Mutating an antibody Fv against a Pam3 gp18 domain protein

The target is a cyanophage baseplate Pam3 plug gp18 domain-containing protein from Bacillota.

Target sequence (residues written without a prefix): MKNEYIPIDKELCPYEFSIQIGVELFRIEVLYNDVGDFFSVSLYREEEALVLGEKLVYGVPLFADMYTQAFPAPTIVPLDESGEENTVTYDNLGDSVFLVVDNQ

Starting Fv (H: for heavy and L: for light, each chain numbered sequentially): VH: QVQLVQSGAEVQKPGASVKVSCKASGYSIKDLHINWVRQATGQGLEWMGWMTVRLNMFGYAQKFQGRVTLTRNTSISTAYMELTSLRSEDTAVYYCATSILDLGSTDQYFDYWGQGTLVTVSS VL: DIQLTQSPSSLSASVGDSVTITCRASQGISNTLAWYQQRPGKVPEVLIYAASSLHSGVPSRFSGSGSGTDFTLTISSLQPEDVATYYCQKYSLYLSTFGQGTRLEIK

Structure prediction before any mutation:
Amino acid sequence: MKNEYIPIDKELCPYEFSIQIGVELFRIEVLYNDVGDFFSVSLYREEEALVLGEKLVYGVPLFADMYTQAFPAPTIVPLDESGEENTVTYDNLGDSVFLVVDNQ
Amino acid sequence: QVQLVQSGAEVQKPGASVKVSCKASGYSIKDLHINWVRQATGQGLEWMGWMTVRLNMFGYAQKFQGRVTLTRNTSISTAYMELTSLRSEDTAVYYCATSILDLGSTDQYFDYWGQGTLVTVSS
Amino acid sequence: DIQLTQSPSSLSASVGDSVTITCRASQGISNTLAWYQQRPGKVPEVLIYAASSLHSGVPSRFSGSGSGTDFTLTISSLQPEDVATYYCQKYSLYLSTFGQGTRLEIK
């Protein structure tokens, strides 16, 4: 079964959207730093900032420090499922590297 | 072929709310990327917001932030747009419009349109 | 914010003429631009996507060109049924915007 993705519109950064993760509704803000060539995300629940400025790092689950306590079960990981990439860059996000949703 | 059928015309007073439905057939609503667009009489098209139905992922045009709410009920293949605090300038035809979701593609133009729902706000 | 400006706002032409409608984006949008036709009393219908790709079933007298910020829709050999308002659209999953429209009439 193919994994689900959260698409990122890299040309639109900075921007935000709402999304259901697990049983809860969140708001995610997406930024791009063109000096360092990296993306970062911030996570909100209602008006509460839960995570500020977490860098998208290849193979590293987003929001990982919060999953066991107050955070939903599905994981979100920047990955190239072909295994040929090992970084997240402007050029490869949305092309070969995607935010893969793992619904355990 | 995707087919979108919207709820019927509505007449509302200023300050009220309206909820327009958009029922999809011919394709699973979970595979649709649904947008809402309005058009006042004799005016242009105005984009209001979007929903990627499968993920319950959505966003709003800045002009409508705080007044519009997009929801869906996948068990009856229906998406909804609710607009609150209505004013006379909200009188318009409201459309749902969609593309088949392809997360690896940028081709998210509006391939299929509902028939439109006239919402009249009269003071 | 991305803004699309169409030119002209309206035009009148004769059957058989060739007309060109332009759409200018306030910033680069690559080729993520569509053109729609809305006939009087009808819902909009897509003509062109990806700036230049003709949508299925659309007559070949319609064509699109451009990328980046400057785009054109050309209608060759105008027909009476081409009376409509034409809109350009920047599309994406997260943001869409329409030009203000160009009304075409046949004289």

All structures and binding effects here are computed rather than measured, and may be mistaken.

Problem 1. In CDR-H2, H:R54 rests against E4, while H:F58 touches S18 and L25 and forms a backbone-to-backbone hydrogen bond with S18. What do H:R54->K and H:F58->G do together?

Solution. The mutant ranks worse than the starting design and is dropped. It cannot be placed reliably on the target, so its contacts are unknown. Glycine removes the ring and may loosen the paired backbone, but the lysine could also contribute.

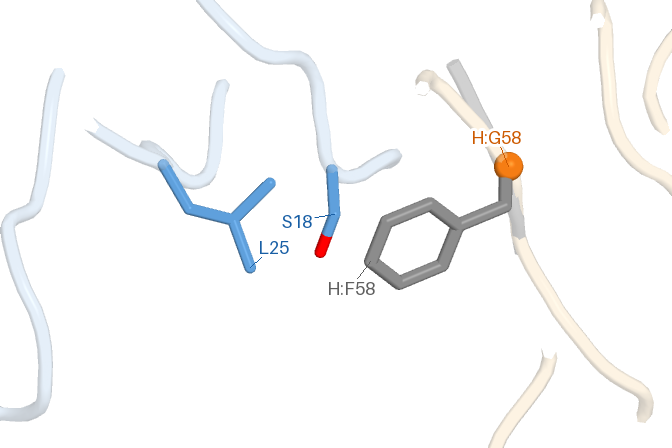
H:F58->G overlaid on the earlier pose near S18 and L25, with the old side chain gray, the new residue orange and the target blue. The close-ups each come from a single predicted structure, whose polar contacts are dashed; only those that persist from model to model count as bonds in the text.

Problem 2. In CDR-H3, H:L103 lies against Y5 and P7, and H:G104 only grazes F98. How does the pair H:L103->F and H:G104->R fare?

Solution. It scores above the start and becomes the best design so far. H:F103 keeps the leucine's partners, while H:R104 forms a salt bridge with E81 and leans on F98. Arginine's reach and positive charge plausibly help, though this mutant alone cannot separate the mutations.

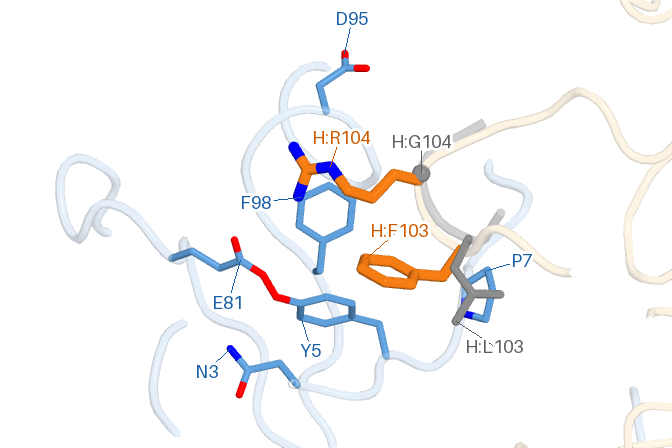
H:L103->F and H:G104->R, with Y5, P7, E81 and F98.

Problem 3. H:F58 sits on S18 and L25. In CDR-L3, L:Y94 hydrogen-bonds to the P7 backbone and contacts P7, I8, D9, Y15 and F17. What follows from H:F58->Y with L:Y94->W?

Solution. The pair is predicted to weaken binding greatly and is discarded. No dependable pose emerges. Both side chains stay aromatic but grow, so crowding at either site is a possible cause.

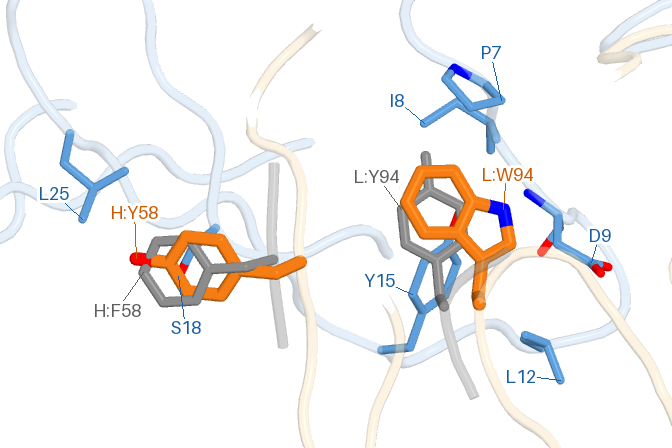
L:Y94->W and H:F58->Y, with P7, D9, Y15, S18 and L25.

Problem 4. L:L95 in CDR-L3 meets L12, in a helical part of the target. What is the effect of L:L95->S?

Solution. This is expected to reduce affinity, so leucine stays. Serine hardly reaches L12, although H:L55 gains contact with I6. A small polar side chain probably leaves the hydrophobic L12 poorly covered.

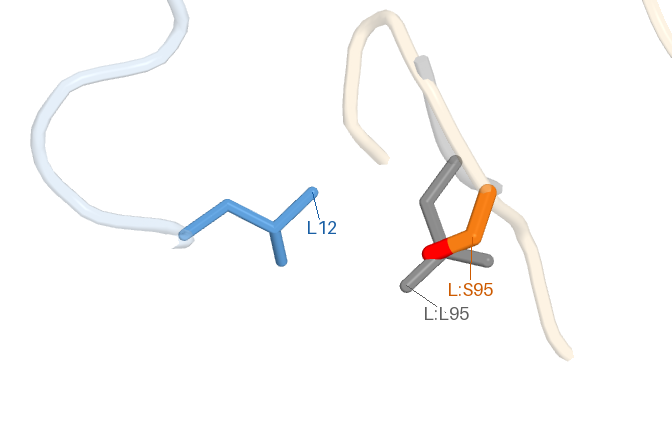
L:L95->S beside L12.

Problem 5. H:F103 lies against Y5 and P7. What happens when H:F103->L restores the original residue, with H:R104 still present?

Solution. The mutant ranks far better and is carried forward. H:L103 contacts E4 and Y5, and may fit this loop more easily than a rigid ring. The design now differs from the start only by H:G104->R, which isolates the arginine as a predicted benefit.

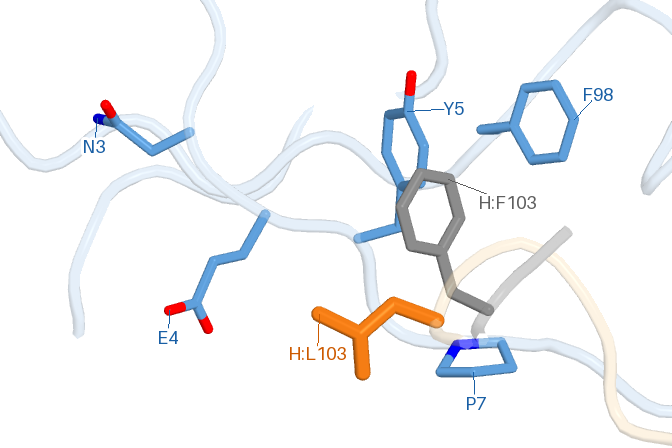
H:F103->L near E4, Y5, P7 and F98.

Problem 6. In the best design so far, H:T106 of CDR-H3 touches P7 and D9. How does H:T106->P compare?

Solution. It scores below that design, and threonine is retained. Proline makes no consistent contact with the target. Its ring restricts the backbone and may turn this part of the loop away.

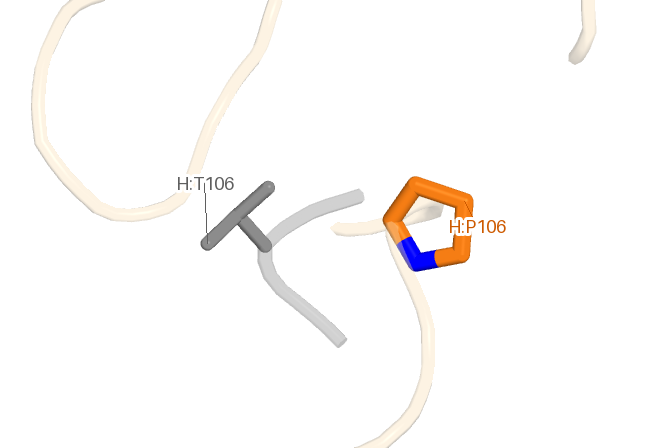
H:T106->P with the old binder overlaid on the new pose, and no target residue near enough to draw.

Problem 7. H:L103 touches E4 and Y5. L:Y94 hydrogen-bonds to the P7 backbone and lies among P7, D9, Y15 and F17. What do H:L103->V and L:Y94->F do?

Solution. Together they are predicted to be strongly deleterious, and neither is kept. H:V103 contacts Y5 and P7, and H:M57 picks up P7. L:F94 touches P7, I8, D9, L12 and Y15, but loses F17 and the hydrogen bond. The missing hydroxyl may matter, as may valine's shorter reach.

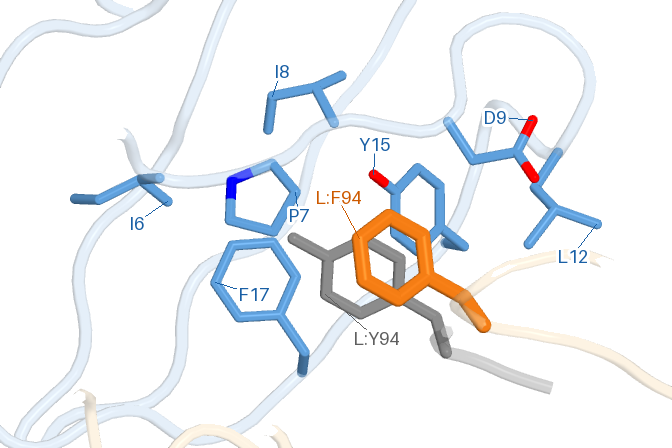
L:Y94->F among P7, I8, D9, L12, Y15 and F17.

Problem 8. H:S105 in CDR-H3 just brushes P7. What comes of H:S105->Y?

Solution. The mutant ranks far worse, so serine remains. Tyrosine packs against Y5 and P7 and hydrogen-bonds to the Y5 backbone. Meanwhile H:R104 loses its contact with Y5 and bonds to the D95 backbone. These contacts do not readily explain so large a drop, though the ring may disturb its neighbors.

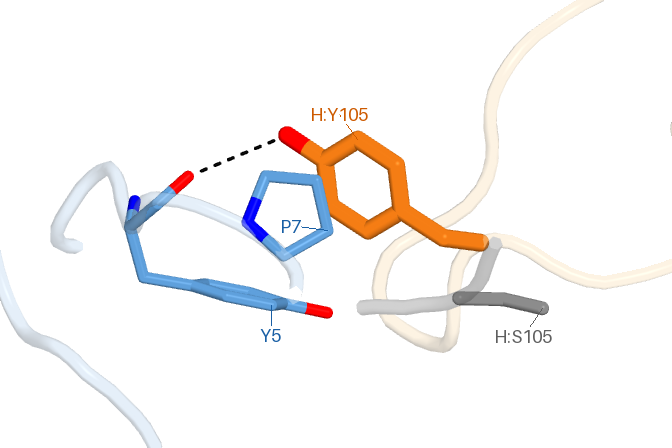
H:S105->Y beside Y5 and P7.

Problem 9. L:Y94 bonds to the P7 backbone and contacts P7, D9, Y15 and F17. How does L:Y94->H fare?

Solution. It is predicted to strengthen binding and gives the new best design so far. L:H94 rests against I8, D9 and Y15, hydrogen-bonds to Y15 and makes a backbone hydrogen bond to D9. Elsewhere, the L:L93 backbone bonds to D9, H:N56 gains a bond to Q20, and H:M57 reaches P7. A smaller ring that remains polar seems to let CDR-L3 settle against D9.

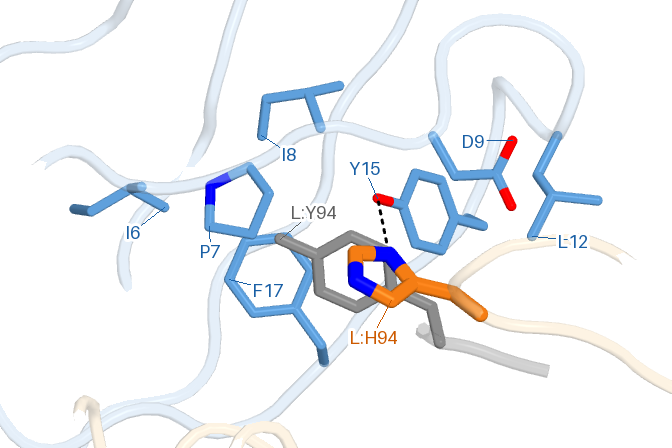
L:Y94->H among P7, I8, D9, Y15 and F17.

Problem 10. H:L103 now sits against Y5 and P7. What does H:L103->I change?

Solution. The mutation is predicted to be neutral, and leucine stays. Isoleucine keeps Y5 and P7 and adds F98. The site apparently accepts either branching pattern in an aliphatic side chain of this size.

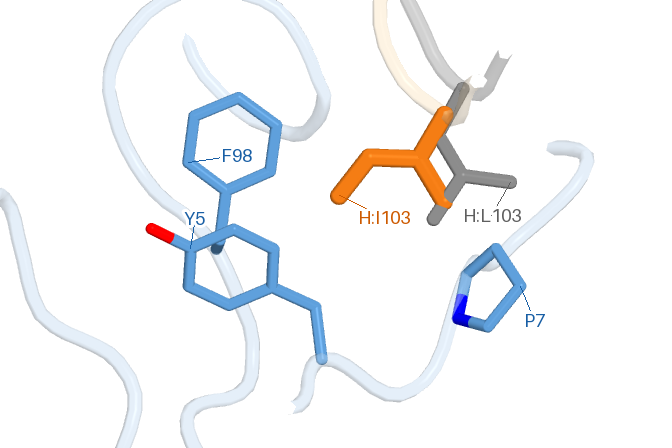
H:L103->I with Y5, P7 and F98.

Problem 11. H:N56 in CDR-H2 lies against Q20, pairing with its backbone and making a further hydrogen bond to it. L:L95 touches L12. What is the result of H:N56->S with L:L95->M?

Solution. A large reduction in affinity is expected, and the pair is dropped. H:S56 keeps the packing and backbone pairing but not the further bond, while L:M95 still meets L12. L:H94 gains contact with P7 and F17 and bonds to the P7 backbone, but H:W50 leaves F17, H:R54 leaves E4, and L:L93 loses its bond to D9. This suggests a shift across the interface, which either mutation could cause.

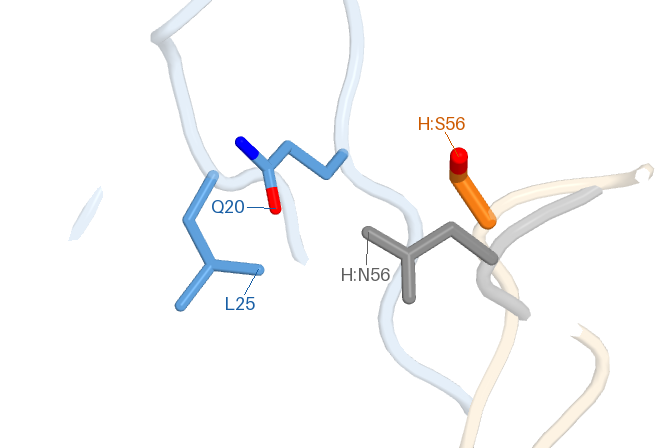
H:N56->S near Q20 and L25.

Problem 12. With L:L95 resting on L12, how does L:L95->I compare?

Solution. It scores below the best design so far and is not kept. Isoleucine still touches L12, but L:H94 loses its packing and backbone bond with D9. Branching close to the backbone may nudge the adjacent histidine out of place.

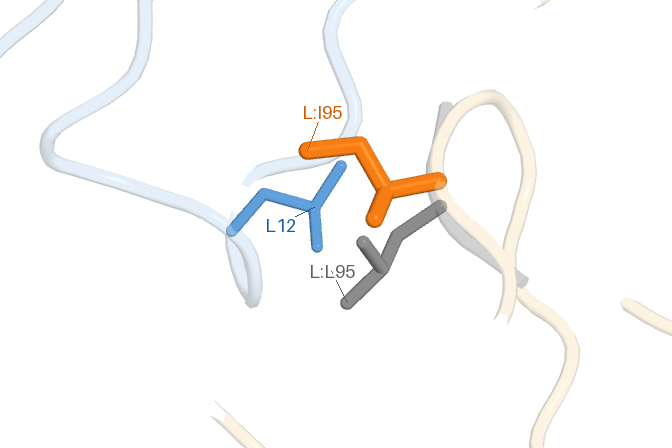
L:L95->I beside L12.

Problem 13. What about L:L95->V, at the same contact with L12?

Solution. Valine ranks worse than leucine, which is retained. The L12 contact persists, and L:H94 now touches P7 and bonds to its backbone. No lost contact accounts for the result, but together with serine and isoleucine it suggests that leucine's length and shape both matter.

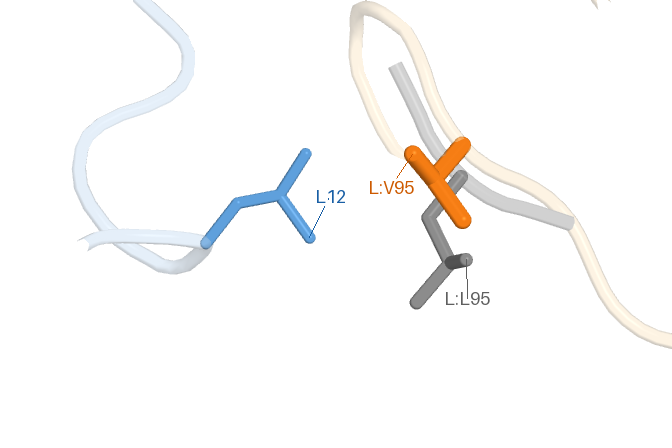
L:L95->V beside L12.

Problem 14. H:F58 pairs with the S18 backbone and covers the strand residues S18 and L25. What does H:F58->R do?

Solution. It is predicted to weaken binding sharply and is discarded. The pose is too uncertain to assign contacts. A flexible, charged side chain is probably a poor partner for the hydrophobic L25.

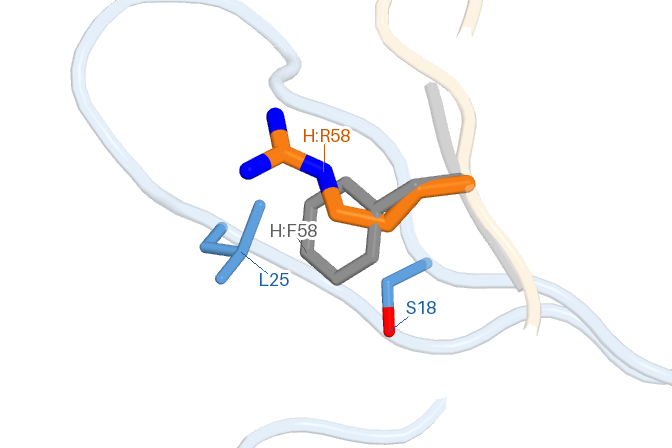
H:F58->R overlaid on the earlier pose, with S18 and L25.

Problem 15. Starting again from H:F58 on S18 and L25, how does H:F58->L fare?

Solution. The mutant scores far below the best design so far, so phenylalanine stays. Leucine keeps the backbone bond and packing with S18 but misses L25. H:W50 loses F17, and hydrogen bonds from H:N56 to Q20 and from L:L93 to D9 disappear. H:R104 gains a bond to Y5, and L:H94 touches F17 and bonds to the P7 backbone, evidently without compensating. Hydrophobicity alone appears insufficient here without the ring's reach.

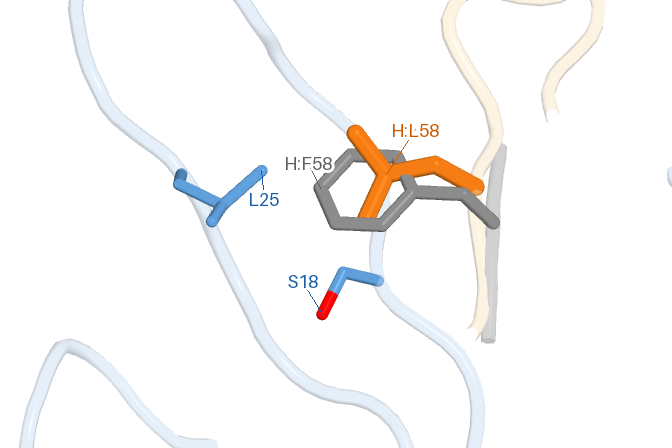
H:F58->L with S18 and L25.

The best design overall carries H:G104->R and L:Y94->H. It ranks far better than the start, and its interface is modelled with confidence.

Final sequence: VH: QVQLVQSGAEVQKPGASVKVSCKASGYSIKDLHINWVRQATGQGLEWMGWMTVRLNMFGYAQKFQGRVTLTRNTSISTAYMELTSLRSEDTAVYYCATSILDLRSTDQYFDYWGQGTLVTVSS VL: DIQLTQSPSSLSASVGDSVTITCRASQGISNTLAWYQQRPGKVPEVLIYAASSLHSGVPSRFSGSGSGTDFTLTISSLQPEDVATYYCQKYSLHLSTFGQGTRLEIK

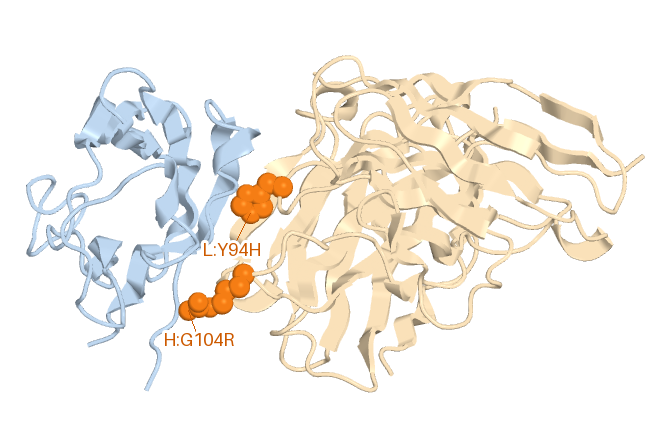
The final complex, with the target pale blue, the binder pale orange and the side chains from H:G104->R and L:Y94->H as orange spheres.

The predictions favor a binder whose CDR-H2 pairs with the target's strand backbone, through H:N56 at Q20 and H:F58 at S18. Phenylalanine is preferred there for its apparent reach to L25, while H:W50 and H:M57, never varied, cover F17. In CDR-H3 they favor a medium aliphatic side chain, H:L103 or H:I103, against Y5 and P7. Beside it they favor the long, charged H:R104, which in the final model lies on F98 and bonds to the D95 backbone. In CDR-L3 they favor the small polar ring of L:H94 near D9 and Y15, and L:L95 against L12.

They disfavor arginine or leucine in place of H:F58, tyrosine at H:105, proline at H:106, and small or beta-branched residues at L:95. Added contacts alone do not ensure a better prediction, so each side chain should also be judged by what it does to its neighbors.